Side-chain swaps in a minibinder against a DUF4351 protein

The target was the DUF4351 domain-containing protein from Thiohalocapsa marina.

Target sequence: MICLPAGLEVDFRQQLYAYEEQQRMPYVTTVEQAGVEKGLQQGLQQGLQQGLQQGLQQGLQRGEATILQRLLSMKFGAEAAEQYRTRIEAAEPEQLERWSERILNAETPEMIFH

Starting binder sequence: SMLIYLRALFAARRAPRAVQRARRRQQRNQGDGDDEDAGNREFLRAVRRAQRAQQRVRDLLDQ

In silico complex, binder last:
């Protein structure tokens, strides 16, 4: 599951991104301080965006696996769903996509997973 | 019905792809003031849509 870090709030992020800190940190020349703060802000933003992208992708992939598990249970029963659960949880994204396309028309679980 | 779950599944599949495309456009606009701001807003919109798709999946699975 991904949330924006709203629990650490926009106020915290704005403060962290240092509109205020540039004026309160007298430890290097102004040019060097601006360069360090810009580099840190850019790295933090890029890392946050990459983390959000990766977490969304992983969370939606897990959601896809869980939906497939639910559909398998609805269509073929709980025992069939449990039989394939580990395989579904270990699946690559391409496998999950292929299996979810098959389940609507599959008459047996084996038709999904071959 | 299965169609509700399949619709949620297809939305969940589309969302990471849309975020990835928005991030690529954002990276191409990096350093170009007005275009960088627009790219940032587009990326955040894509993330919010993906979060809504993810929430719909969770809501369905909690029933």
């Amino acid at each position: 599951m991904i949330c924006l870090p709203a629990g650490l709030e926009v106020d915290f992020r704005q403060q962290l991104y240092a509109y205020e800190e540039q004026q309160r940190m007298p430890y290097v020349t102004t040019v060097e301080q601006a360069g360090v703060e810009k580099g840190l802000q850019q790295g933090l933003q890029q890392g946050l965006q990459q983390g959000l992208q990766q977490g969304l992708q992983q969370g939606l992939q897990r959601g896809e696996a869980t939906i497939l598990q639910r559909l398998l249970s609805m269509k073929f029963g709980a025992e069939a769903a449990e039989q394939y659960r580990t395989r579904i949880e270990a699946a690559e994204p391409e496998q999950l996509e292929r299996w979810s396309e098959r389940i609507l028309n599959a008459e047996t679980p084996e038709m999904i997973f071959h | 019905s299965m169609l509700i779950y399949l619709r949620a599944l297809f939305a969940a599949r589309r969302a990471p792809r849309a975020v990835q495309r928005a991030r690529r456009r954002q990276q191409r606009n990096q350093g170009d003031g007005d275009d960088e701001d627009a790219g940032n807003r587009e990326f955040l919109r894509a993330v919010r849509r993906a979060q809504r798709a993810q929430q719909r999946v969770r809501d369905l699975l909690d029933q």

Every structure and outcome here came from computation, not from an assay.

Our model suggested that the first mutant, p.Ala12Met + p.Ala53Phe, left recognition of the target about the same. In the binder's first helix, Ala12 had only grazed target Leu60, whereas the longer methionine rested against target Leu60 and Gly63. Position 53, in its second helix, found no steady partner with either side chain. Binder Arg13 traded a salt bridge with target Glu64 for one with Glu101. The starting design was kept.

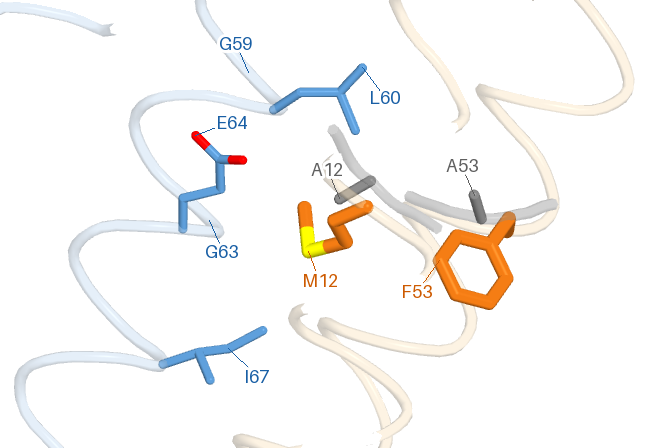
The swaps p.Ala12Met + p.Ala53Phe near target Leu60 and Gly63, with old side chains gray, new ones orange and target residues blue. The close-ups each come from a single predicted structure, whose polar contacts are dashed; a bond that most other predictions lack is treated as absent in the text.

The predicted interface for p.Ala50Ile + p.Gln51Asn + p.Gln63Leu was worse than that of the best design so far. Binder Ala50 had sat against target Leu56, which binder Gln51 merely brushed, while the binder's terminal Gln63 had no steady contact. The mutant could not be placed confidently on the target. Isoleucine may have been too bulky for the alanine's space, but that swap was not tested alone.

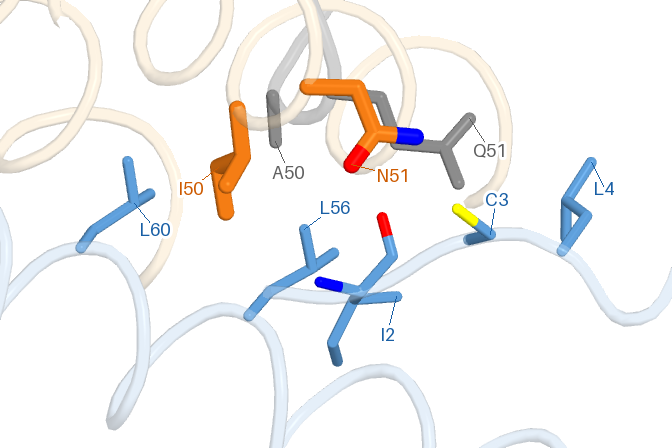
The swaps p.Ala50Ile + p.Gln51Asn, laid onto the earlier pose near target Leu56 and Leu60.

With p.Arg17Val + p.Arg23Ala, the binder was expected to bind less strongly. Its Arg17 had formed a salt bridge with target Glu97, and its Arg23 had hydrogen-bonded to target Gln49 and Gln53. No reliable arrangement emerged for the mutant. Valine and alanine side chains offer neither charge nor hydrogen bonds, so either loss could have mattered.

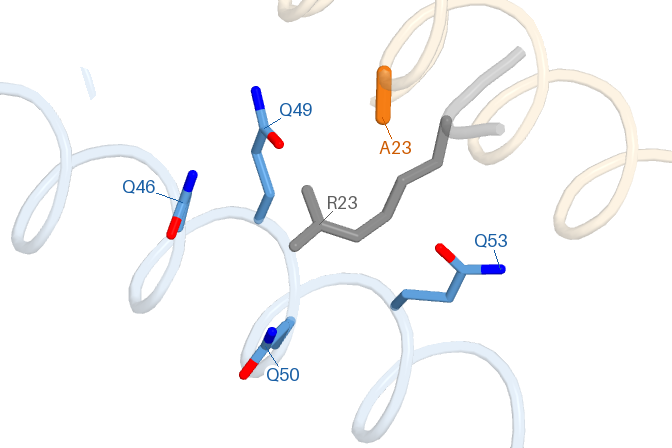
The swap p.Arg23Ala among target Gln46, Gln49, Gln50 and Gln53.

Our model suggested that p.Leu9Arg + p.Val47Tyr hindered recognition. Binder Leu9 had lain against target Glu64 and Ile67, while binder Val47 had no lasting partner. The mutant's placement was uncertain. Arginine might seem a natural match for the nearby glutamate, but leucine's nonpolar fit against the isoleucine was perhaps worth more.

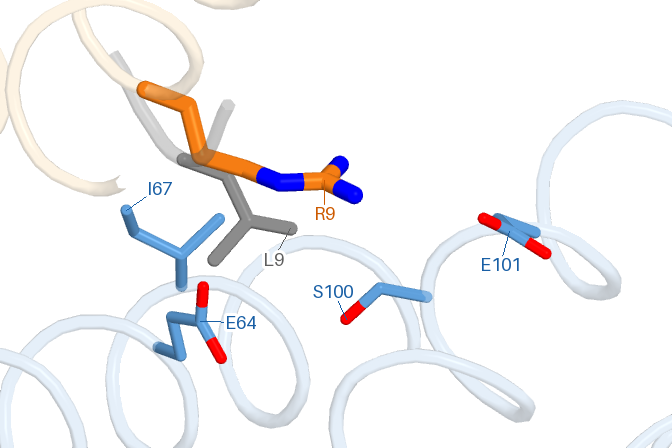
The swap p.Leu9Arg beside target Glu64 and Ile67.

For p.Tyr5His + p.Gln30Ala + p.Phe43Trp, the computed interface was better than that of the best design so far. Binder His5 kept the tyrosine's contacts with target Ile67, Arg70, Leu71 and Met74, though not its hydrogen bond to Arg70. Binder Trp43 met target Gln49 as phenylalanine had, and loop position 30 stayed out of steady contact. Binder Arg13 lost its salt bridge to target Glu64, and binder Arg23 its hydrogen bond to target Gln53. These contacts did not explain the gain. All three swaps were carried forward.

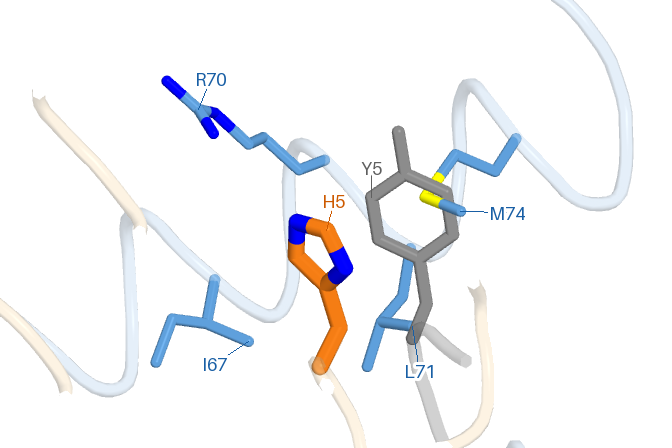
The swap p.Tyr5His with target Ile67, Arg70, Leu71 and Met74.

Edited by p.Leu9Ile + p.Asn40Gly + p.Gln63Tyr, this new binder was predicted to bind far less strongly. Its Leu9 had touched target Glu64, Ile67 and Ser100, while its Asn40 and Gln63 had only skimmed target Tyr19 and Arg70, respectively. The mutant had no dependable pose. Isoleucine branches closer to the backbone than leucine and may have fitted poorly, while glycine may have loosened the second helix.

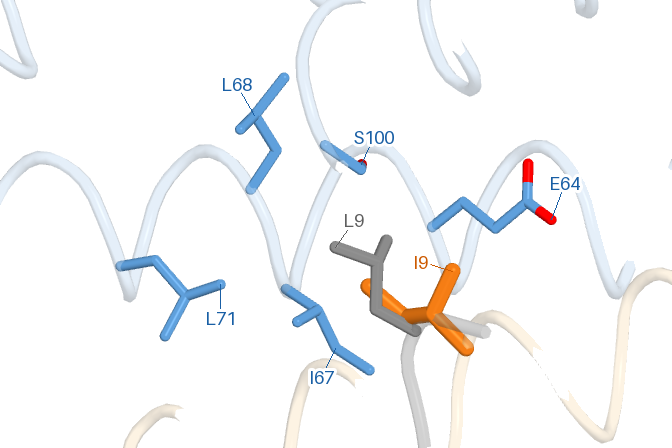
The swap p.Leu9Ile near target Glu64, Ile67 and Ser100.

Modelling suggested that p.Trp43Phe + p.Val57Ile enhanced recognition. The binder's restored Phe43 still met target Gln49, and its Ile57 covered target Gly63 and Ile67 as valine had. Elsewhere, binder Arg23 gained a hydrogen bond to the backbone of target Gln46 and binder Val47 reached target Leu56, although binder Leu6 left target Leu104. The benefit may therefore have come from a small resettling of the helices. Both swaps were kept.

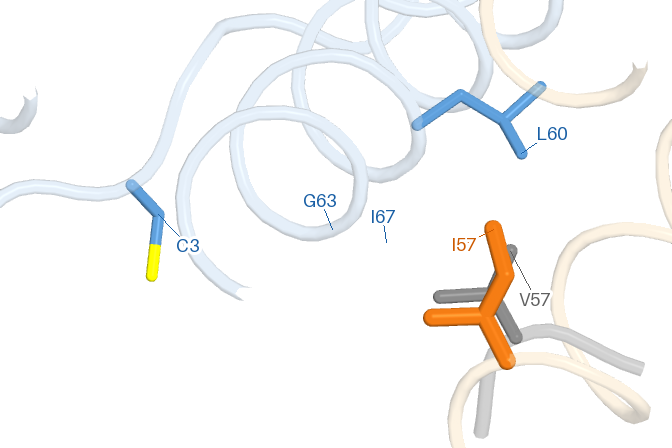
The swap p.Val57Ile beside target Gly63 and Ile67.

The modelled interface for p.Leu9Tyr + p.Arg23Glu was far worse than that of the best design so far, and the mutant's position was unresolved. A large ring replaced the binder leucine that had fitted against target Glu64, Ile67 and Ser100. Binder Arg23 had hydrogen-bonded to target Gln49 and the Gln46 backbone, and a charged glutamate side chain cannot donate such bonds. Crowding, lost donors or both could have been responsible.

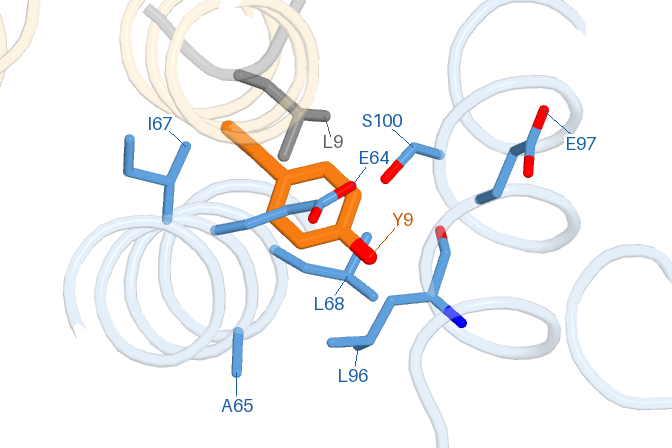
The swap p.Leu9Tyr, laid onto the earlier pose near target Glu64, Ile67 and Ser100.

A binder carrying p.Arg13Ile + p.Leu60Phe was expected to bind much more weakly. Its Arg13 had lain along target Glu64 and Glu97 and formed a salt bridge with Glu101, and its Leu60 had made a backbone hydrogen bond to target Arg70. No trustworthy pose was found. Putting a nonpolar side chain among three glutamates was a plausible cause, although the phenylalanine could also have contributed.

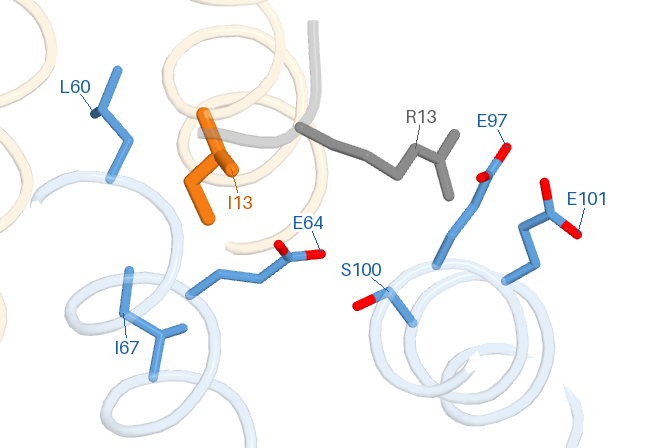
The swap p.Arg13Ile, laid onto the earlier pose among target Glu64, Glu97 and Glu101.

Our model suggested that p.Pro16Val + p.Gln20Lys greatly enhanced recognition. Binder Val16 kept the proline's contacts with target Gln57 and Leu60 and added Leu56. Where binder Gln20 had hardly reached target Gln53, lysine lay against it and hydrogen-bonded to target Gln57. Farther away, binder Leu3 and Leu6 gained target Leu104, and binder Phe10 gained target Glu101, while binder His5 lost target Ile67 and Met74, and binder Leu9 lost target Ser100. Proline lacks the backbone hydrogen that a helix uses for bonding, so its removal may have reseated the first helix, but its share could not be separated from the lysine's. Both swaps were carried forward.

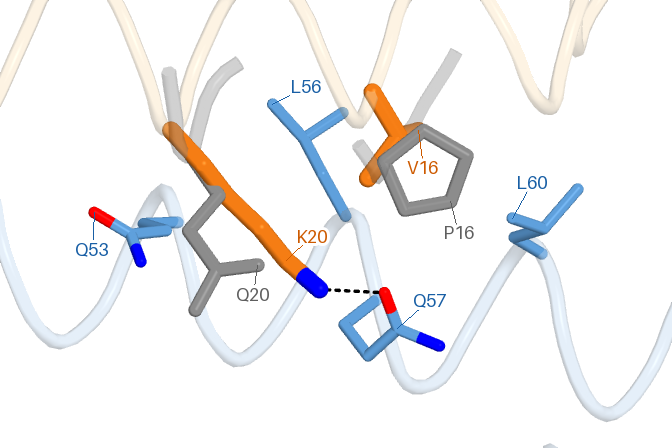
The swaps p.Pro16Val + p.Gln20Lys with target Gln53, Leu56, Gln57 and Leu60.

For p.Leu9Val + p.Arg13Tyr + p.Val47Leu, the predicted interface fell far below that of the best design so far. The binder's shorter Val9 kept target Ile67 but lost Glu64. Its Tyr13 hydrogen-bonded to the backbone of target Leu96 and Glu97, giving up arginine's salt bridges to target Glu64 and Glu101 and hydrogen bond to Ser100. Its Leu47 kept target Leu52 but exchanged Leu56 for Leu16. New salt bridges from binder Arg48 and Arg58 to target Glu20 and Glu9, respectively, suggested a rearranged complex that did not make up for the losses.

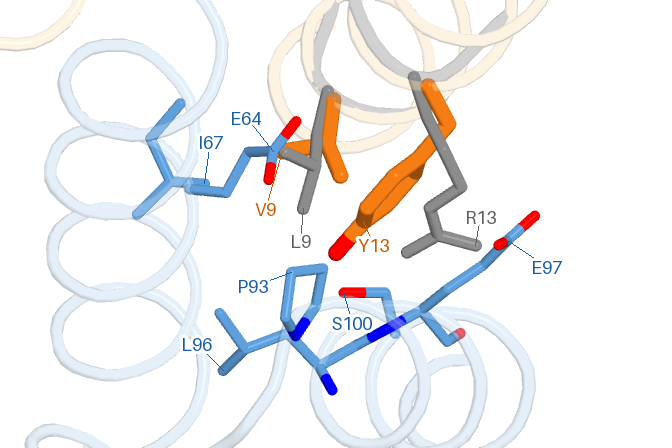
The swaps p.Leu9Val + p.Arg13Tyr near target Glu64, Ile67, Leu96 and Glu97, with the old binder laid onto the new pose.

With p.Met2Ile + p.Arg17Met + p.Ile57Phe, predicted binding was far weaker. Binder Ile2 held target Leu71 and Lys75 but lacked methionine's reach to Ile103 and Leu104. Binder Met17 lost the salt bridge to target Glu97, and binder Phe57 met target Gly63 instead of Ile67. Each swap removed a contact, so none could be blamed alone.

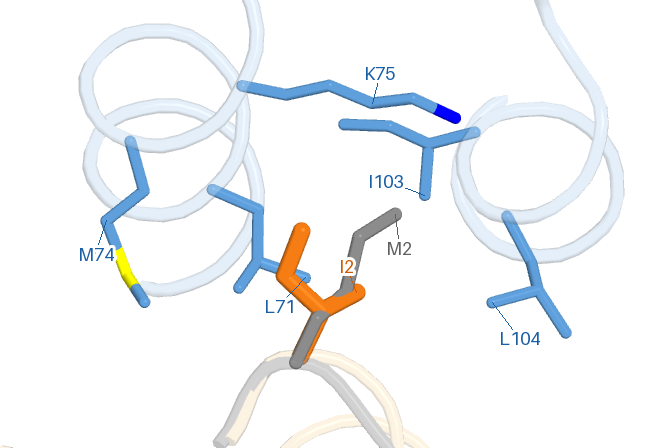
The swap p.Met2Ile near target Leu71, Lys75, Ile103 and Leu104.

Our model indicated that p.Ala12Gly + p.Ile57Leu severely hindered recognition. The contacts explained little: binder position 12 still grazed target Leu60, position 57 still met target Ile67, and binder Arg13 lost just its hydrogen bond to target Ser100. Glycine's flexibility may have destabilized the first helix, or leucine's shape may have suited the site less well.

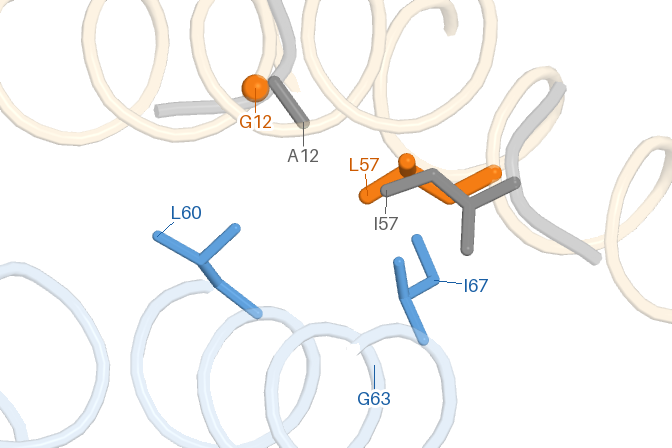
The swaps p.Ala12Gly + p.Ile57Leu with target Leu60, Gly63 and Ile67.

The computed interface for p.Leu3Glu + p.Gln26Ala + p.Ile57Val was better than that of the best design so far. Binder Glu3 and Val57 kept their predecessors' contacts with target Leu104 and Ile67, respectively, while binder Ala26 gave up a hydrogen bond to target Gln49. Binder Leu6 and Phe10 gained target Ser100, and binder Arg23 gained a hydrogen bond to target Gln53 while losing one to the Gln46 backbone. Binder Val47 left target Leu52. As no swapped residue added a partner, the benefit was possibly indirect. All three swaps were kept.

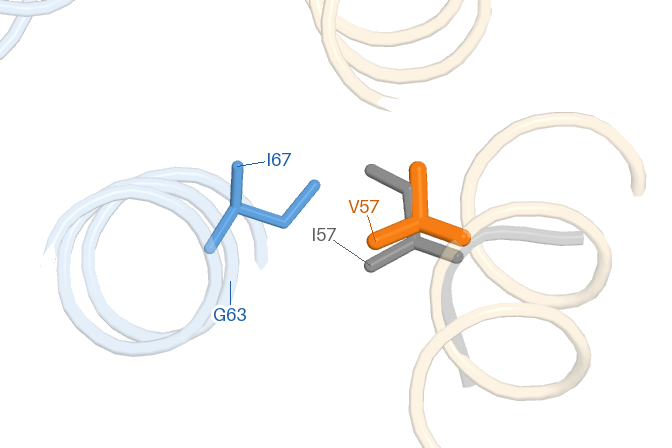
The swap p.Ile57Val beside target Gly63 and Ile67.

After p.Glu36Tyr + p.Phe43Leu, the binder was expected to bind less strongly. Its Glu36 had scarcely met target Gln42, whereas tyrosine rested on target Gln45 and hydrogen-bonded to it. Its Leu43, however, kept target Gln49 and lost Leu52. Giving up the broad aromatic ring may have cost more than the new hydrogen bond returned.

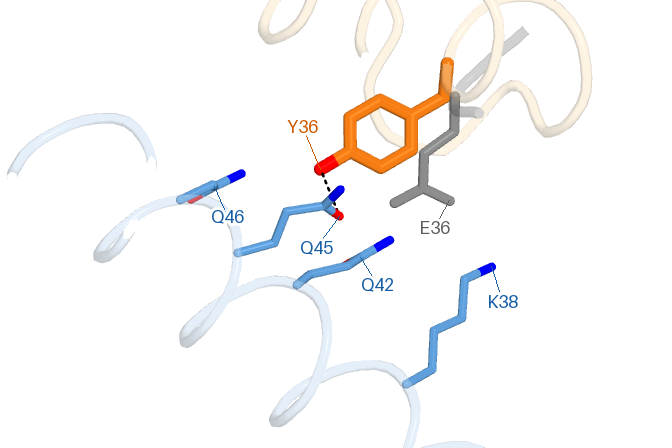
The swap p.Glu36Tyr near target Gln42 and Gln45.

Our model suggested that p.Val16Tyr + p.Arg23Gln + p.Gln27Arg made little difference to recognition. Binder Tyr16 kept target Leu56 and Leu60, added Gln57 and hydrogen-bonded to Gln53. Binder Gln23 retained the hydrogen bond to target Gln50 but not that to Gln53, and binder Arg27, at a previously idle position, also bonded to target Gln50. Meanwhile, binder Val19 and Lys20 lost target Gln53, and the lysine lost its bond to target Gln57. Gains and losses apparently cancelled, and the swaps were not kept.

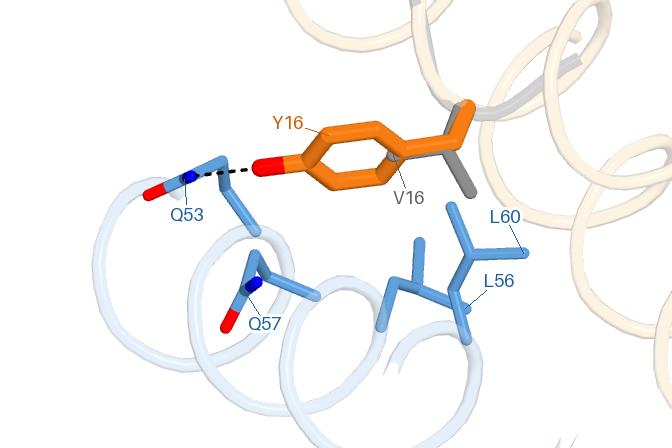
The swap p.Val16Tyr with target Gln53, Leu56, Gln57 and Leu60, the old binder laid onto the new pose.

The best design overall thus carried p.Leu3Glu + p.Tyr5His + p.Pro16Val + p.Gln20Lys + p.Gln26Ala + p.Gln30Ala, with positions 43 and 57 back at their original residues. Its interface was predicted with confidence and ranked far above that of the starting design.

Final binder sequence: SMEIHLRALFAARRAVRAVKRARRRAQRNAGDGDDEDAGNREFLRAVRRAQRAQQRVRDLLDQ

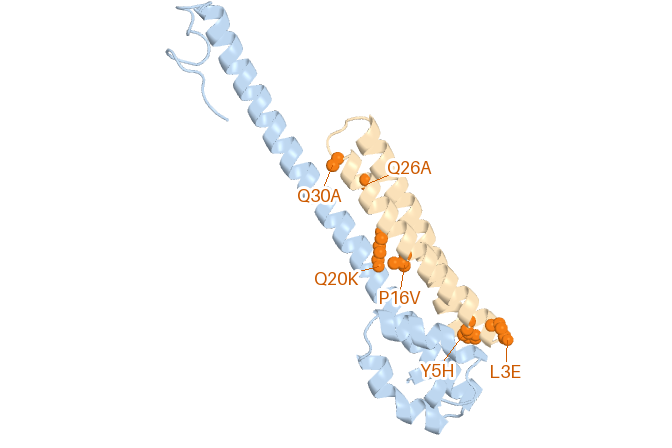
The whole final complex, with the target pale blue, the binder pale orange and side chains that differ from the start as orange spheres.

The predictions favored a binder whose first helix carried most of the interface, although every mutant combined swaps, so single-position preferences remain inferences. Nonpolar binder Met2 and Leu6 covered target Leu71 and Ile103, and binder Leu9 fitted against target Ile67. Arginines at binder positions 13 and 17 answered the target's acidic Glu64, Glu97 and Glu101. Valine or tyrosine at binder position 16 covered target Leu56 and Leu60, while hydrogen-bond donors at 20 and 23 suited the target's glutamines. On the second helix, the predictions favored an aromatic ring at 43, a small residue at 50, and valine or isoleucine at 57, with binder Leu61 resting on target Thr66, Ile67 and Arg70. They disfavored designs that replaced Leu9, removed the charge at 13 or 17, put alanine or glutamate at 23, kept proline at 16, or introduced glycine into either helix.